# Minibinder substitutions against a Nocardioides SigE family sigma factor

Target, a SigE family RNA polymerase sigma factor: MTRRDERLFVEFVAAHQERLRRAAFLITGDWASADDVTQEALVRLYVAMPRLGDLDSPMAYARRTVVNVAIDAARKRGTRERYEAREPVPPPSPDVAGAYAERTVVVAALEALAPRQRAVVVLRYFEDLSVEQTAQVMGCSPGTVKSQTARGLDTLRHALVEAGWHHEVELEVSE

Starting binder, 68 residues: MSDSDEEEIERIRRRFRRIRRRLAEAKAAGDEEATSELTFEMILLAIQTNLFFPALYEEMMEELRRDA

The binder's first helix faces the target's Arg19, Arg22 and Asp128. Its second lies across a largely hydrophobic surface that includes target Phe25, Val106, Tyr125, Phe126, Leu160 and Trp165, and its third meets target Val169, Glu172 and Val173.

Nothing here has been tested at the bench: all structures and effects on binding are computed. Each step makes substitutions in the parent, the best design up to that point, and is compared with it.

## Step 1: Arg15→Tyr/Arg18→His

Arg15→Tyr/Arg18→His is predicted to destabilize the complex severely. In the parent, both helix 1 arginines form salt bridges with target Asp128, and Arg15 also hydrogen-bonds to the backbone of target Tyr125. The variant cannot be placed reliably on the target. Losing the positive charge beside Asp128 is a plausible cause, though the two substitutions cannot be separated. The parent stays.

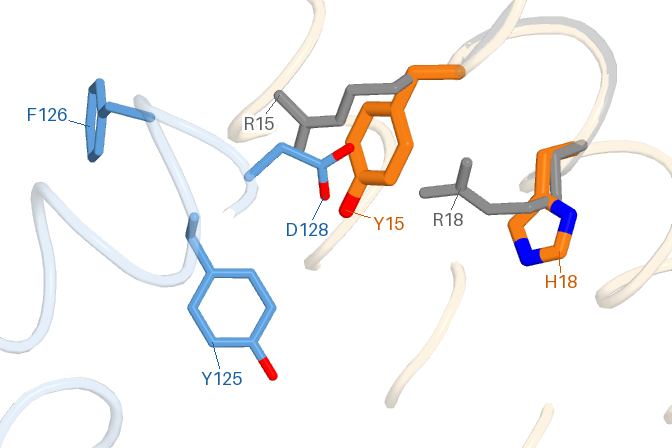
Arg15→Tyr/Arg18→His laid onto the parent's pose near target Tyr125, Phe126 and Asp128, with old side chains gray, new ones orange and target residues blue. Dashes in these pictures mark polar contacts in a single prediction; the text counts only contacts that most of the models share.

## Step 2: Arg15→Gln/Gln48→Thr

With Arg15→Gln/Gln48→Thr, predicted affinity is far lower. Binder Gln48, on helix 2, rests against target Phe126 and, like Arg15, hydrogen-bonds to the Tyr125 backbone. Both replacements are polar but shorter, so they may fall short of it. No dependable binding pose emerges, and the pair is dropped.

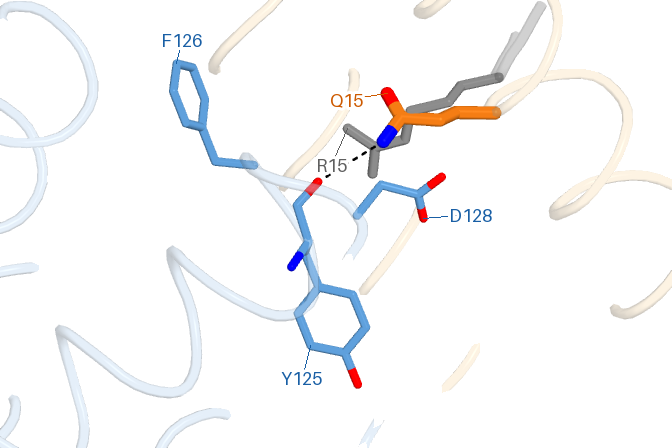
Arg15→Gln beside target Tyr125, Phe126 and Asp128.

## Step 3: Glu7→Ala/Glu8→Asp

Glu7→Ala/Glu8→Asp outperforms the parent in silico. Binder position 7 has no persistent target contact before or after. At position 8, the shorter acid moves its salt bridge from target Arg19 to Arg22, while binder Phe40 loses touch with target Leu153. The new pairing might help, as might alanine's preference for helices, but neither is isolated. This variant becomes the parent.

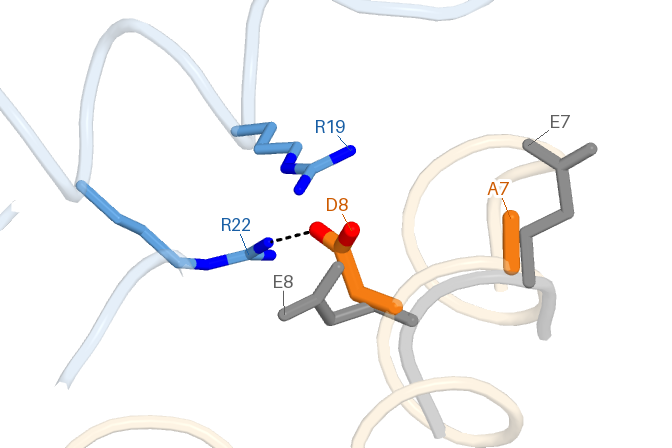
Glu7→Ala/Glu8→Asp with target Arg19 and Arg22.

## Step 4: Met42→Trp

Met42→Trp lowers predicted affinity. The helix 2 methionine lies against target Val169, and tryptophan reaches both Val169 and Val173. Some contacts appear elsewhere, but binder Leu23 loses target Val173, and binder Tyr57 loses its hydrogen bond and packing with target His167. The bulky ring may add surface at the cost of displacing its neighbors. Met42 is retained.

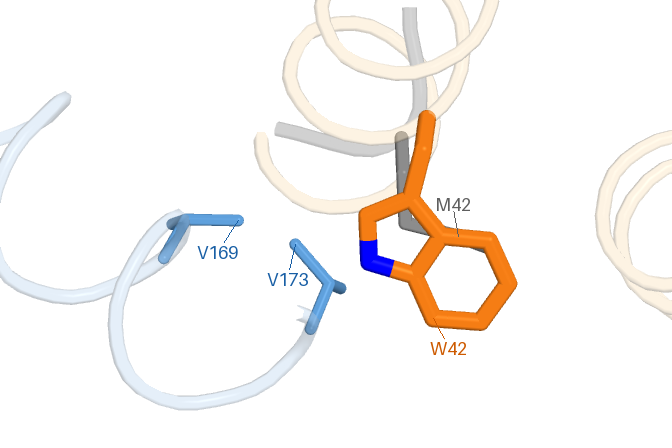
Met42→Trp against target Val169 and Val173.

## Step 5: Glu41→Leu/Leu64→Arg

The Glu41→Leu/Leu64→Arg variant underperforms by a wide margin in silico. Leucine at binder position 41 sits against target Tyr125, as glutamate did. On helix 3, Leu64 only grazes target Val169, Glu172 and Val173, whereas arginine lies along Glu172 and hydrogen-bonds to its backbone. Nearby, binder Met61 and Arg65 lose packing with target Glu168 and Glu172, respectively. Helix 3 may be seated less well, but either substitution could be responsible. Neither is kept.

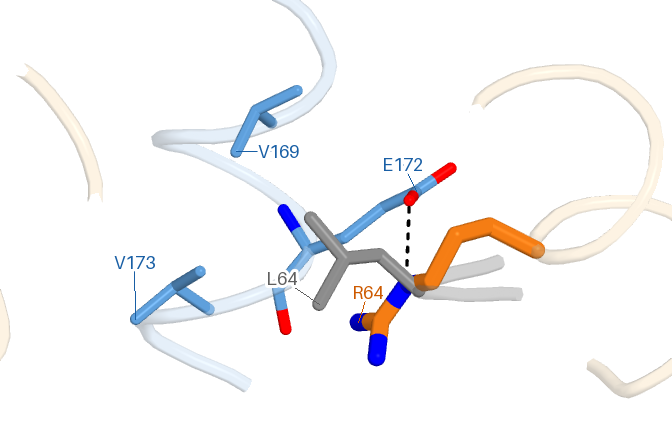
Leu64→Arg beside target Val169, Glu172 and Val173.

## Step 6: Ile43→Val/Asn50→Val

Ile43→Val/Asn50→Val is predicted to destabilize the complex. Binder Ile43 spans target His167, Val169 and Glu170, while the smaller valine holds only Val169. Asn50 brushes target Arg103, and its replacement makes only glancing contacts around Glu102, Val106 and Trp165. These light touches may not compensate for thinner packing at position 43. The parent is unchanged.

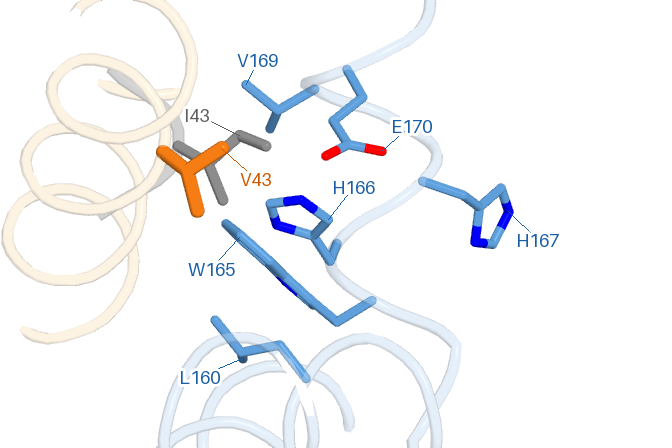
Ile43→Val near target Trp165, His167, Val169 and Glu170.

## Step 7: Arg15→Ile

Arg15→Ile gives a much lower predicted affinity and leaves the binding pose uncertain. Isoleucine can neither pair with target Asp128 nor donate a side-chain hydrogen bond to the Tyr125 backbone. Changing binder Arg15 alone is therefore enough for a large loss, and it could also account for steps 1 and 2. The site seems to need a long, positively charged donor, and Arg15 stays.

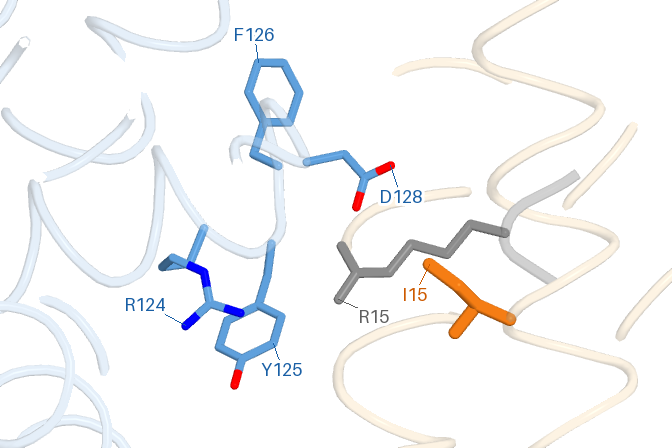
Arg15→Ile near target Arg124, Tyr125, Phe126 and Asp128.

## Step 8: Glu37→Arg/Glu41→Lys

Glu37→Arg/Glu41→Lys underperforms in silico. Binder position 37 has no lasting target contact as either residue, and Lys41 keeps the contact with target Tyr125. Elsewhere, binder Ser4 gains a hydrogen bond to the target Ala15 backbone, and binder Tyr57 loses one to target His167. These shifts offer no clear explanation, although reversing both charges may disturb the electrostatics of helix 2. Both glutamates remain.

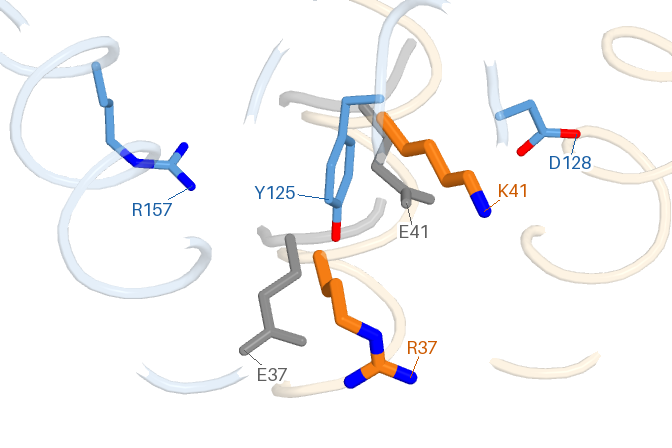
Glu37→Arg/Glu41→Lys with target Tyr125, Asp128 and Arg157.

## Step 9: Thr39→Ser/Ile47→His

For Thr39→Ser/Ile47→His, predicted affinity is higher. Histidine occupies isoleucine's place against target Val106 and Trp165. Serine has only a faint contact with target Val173, which threonine packed against, but binder Met42 and Ile43 now reach that valine. Binder Ala46 meets target Val169 as Met42 leaves it. The smaller residue at 39 may let helix 2 settle differently, or the histidine ring may suit Trp165. Both substitutions pass into the new parent.

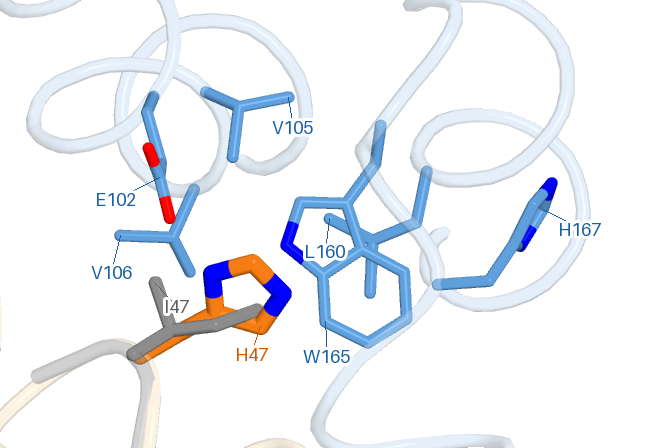
Ile47→His among target Val106, Leu160, Trp165 and His167.

## Step 10: Glu41→Phe/Leu64→Ala

Glu41→Phe/Leu64→Ala is predicted to destabilize the complex substantially. Phenylalanine keeps the contact with target Tyr125 without finding a new partner. In this parent, binder Leu64 packs against target Glu172 and Val173, and alanine holds neither. Binder Ile43, Leu51 and Met61 each lose a contact too. Reduced helix 3 packing is a reasonable suspect, but Phe41 may contribute. The variant is set aside.

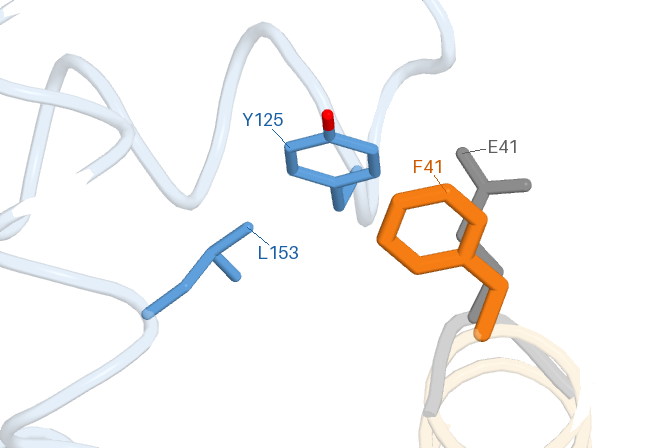
Glu41→Phe beside target Tyr125 and Leu153.

## Step 11: Phe53→Ile/Leu64→Phe

With Phe53→Ile/Leu64→Phe, the binder heavily underperforms its parent in silico. Binder Phe53, in a loop, lies against target Arg22, a good partner for an aromatic ring. Isoleucine hardly reaches that arginine, and binder Asp5 loses its salt bridge to it. Phe64 preserves leucine's contacts with target Glu172 and Val173. The contacts point toward the Arg22 site, though every variant at position 64 has also fared poorly. The parent stands.

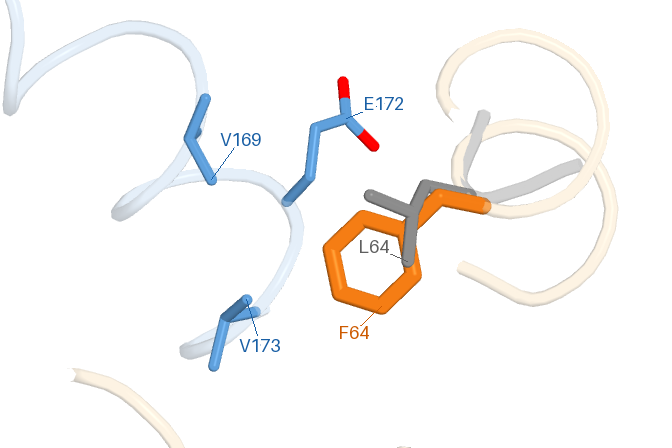
Leu64→Phe against target Val169, Glu172 and Val173.

## Step 12: Asp8→Tyr/Arg18→Trp

Asp8→Tyr/Arg18→Trp sharply reduces predicted affinity. Binder Asp8 touches target Arg19 and forms a salt bridge with Arg22, whereas tyrosine merely leans on Arg22. Trp18 makes no stable target contact in place of arginine's salt bridge with target Asp128, and binder Arg15 stops packing there. Helix 1 probably suffers from losing charge pairing at both sites, so neither aromatic is carried forward.

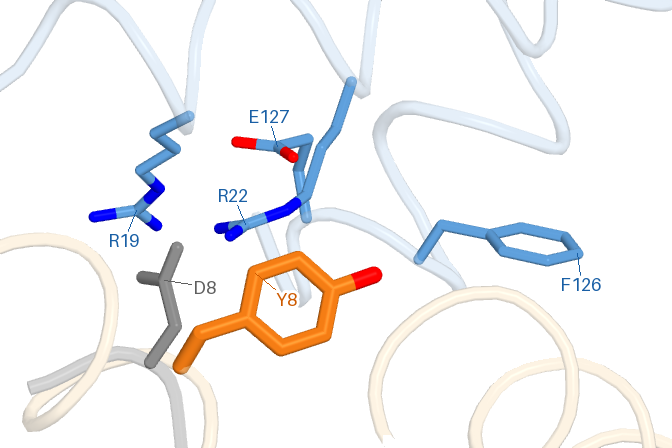
Asp8→Tyr near target Arg19, Arg22, Phe126 and Glu127.

## Step 13: Arg11→Asp

Arg11→Asp is predicted to stabilize the complex. Binder Arg11 sits against target Arg19, putting like charges together, and aspartate replaces that repulsion with a salt bridge. This probably explains the gain, and binder Leu44 also picks up target Phe126. Binder Arg15 loses its salt bridge with target Asp128, which suggests that its value lies partly in its backbone hydrogen bonding and packing. The Asp11 variant takes over as parent.

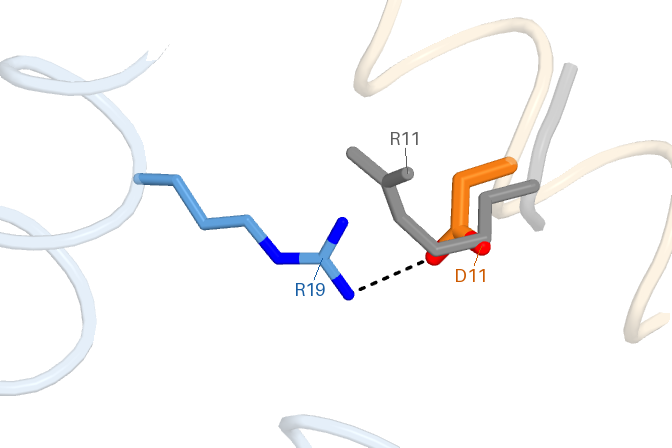
Arg11→Asp facing target Arg19.

## Step 14: Asp8→Glu

Asp8→Glu leaves predicted affinity essentially unchanged. Either acid at this binder position touches target Arg19 and pairs with Arg22, and small contact changes elsewhere have no evident net effect. Charge appears to matter more than length here, a reason not to credit step 3 to aspartate alone. The parent keeps Asp8.

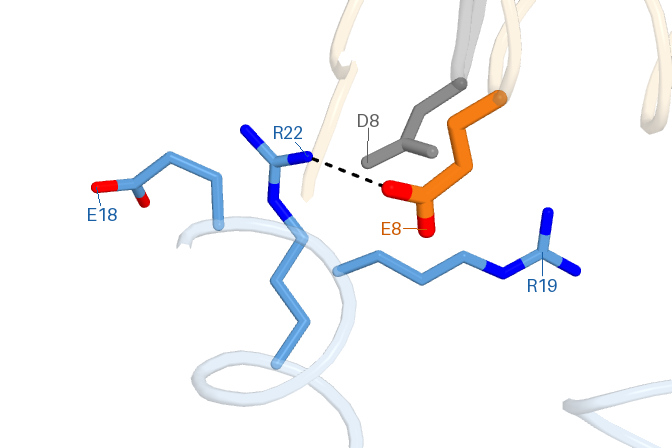
Asp8→Glu with target Glu18, Arg19 and Arg22.

## Step 15: Ser4→Asp/Leu44→Met

Ser4→Asp/Leu44→Met yields a lower predicted affinity. Binder Ser4 touches only target Ala15, while aspartate adds His16 and Glu18 and hydrogen-bonds to the Glu18 backbone. On helix 2, methionine keeps leucine's contacts with target Tyr125 and Leu156 but trades Phe126 for Leu153. An acid beside Glu18 or a poorer fit against Phe126 could outweigh the added contacts. The pair is not adopted.

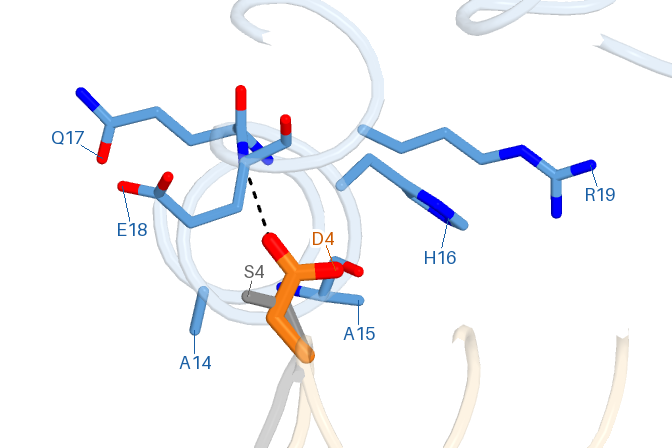
Ser4→Asp beside target Ala15, His16, Glu18 and Arg19.

## Step 16: Asp5→Ser/Phe53→Tyr

In silico, Asp5→Ser/Phe53→Tyr underperforms the parent. Serine gives up binder Asp5's salt bridge with target Arg22 and finds no regular partner. Tyrosine keeps a ring against Arg22 and adds a hydrogen bond to it, while binder Leu44 loses target Phe126. The neutral hydrogen bond may be a poor exchange for the salt bridge, though tyrosine is not tried alone. The parent is retained.

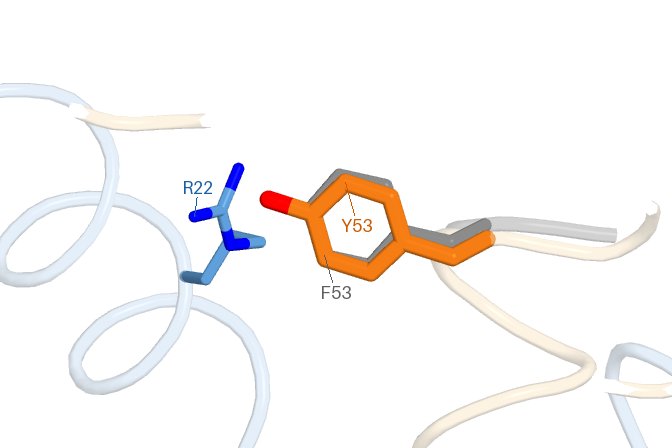
Phe53→Tyr against target Arg22.

## The best design

The best design comes from step 13 and carries Glu7→Ala/Glu8→Asp/Arg11→Asp/Thr39→Ser/Ile47→His. It far outperforms the starting binder in silico, and its interface is predicted with confidence.

Final sequence: MSDSDEADIEDIRRRFRRIRRRLAEAKAAGDEEATSELSFEMILLAHQTNLFFPALYEEMMEELRRDA

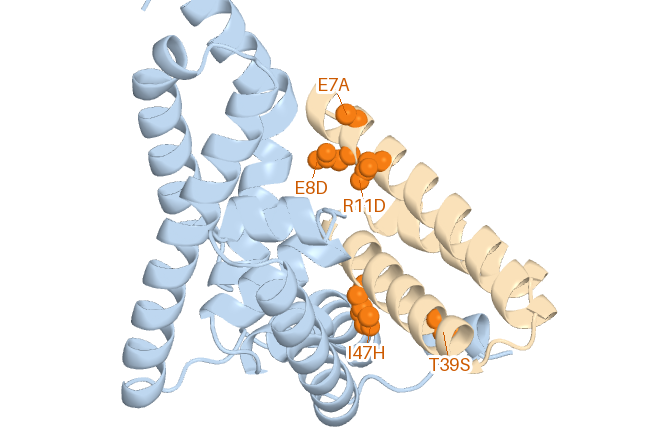
The whole final complex, with the target pale blue, the binder pale orange and side chains that differ from the start as orange spheres.

## What this target wants from a binder

The predictions favor a first helix whose charges complement the target's. Acids at binder positions 5, 8 and 11 face target Arg19 and Arg22, with Asp or Glu serving at 8. Arg15 hydrogen-bonds to the backbone of target Tyr125 and Phe126, and Arg18 pairs with Asp128. Single substitutions give the firmest support for keeping Arg15 and choosing an acid over arginine at 11.

On helix 2, binder Phe40, Ile43 and Leu44 cover hydrophobic surface around target Phe126, Leu156, Leu160 and Trp165, and Gln48 bonds to the Phe126 backbone. His47 is favored together with a small Ser39. Binder Leu51 and Phe52, never varied, cover target Phe25, while Phe53 sets a ring against Arg22. On helix 3, Met61 and Leu64 meet target Val169 and Val173.

The predictions argue against tryptophan at binder position 42 and against giving up the helix 1 charge pairs. They also discourage shrinking Ile43 or replacing Glu41 or Leu64, though that evidence comes only from paired substitutions. Extra contacts alone are a poor guide, since several variants gain them and still have lower predicted affinity.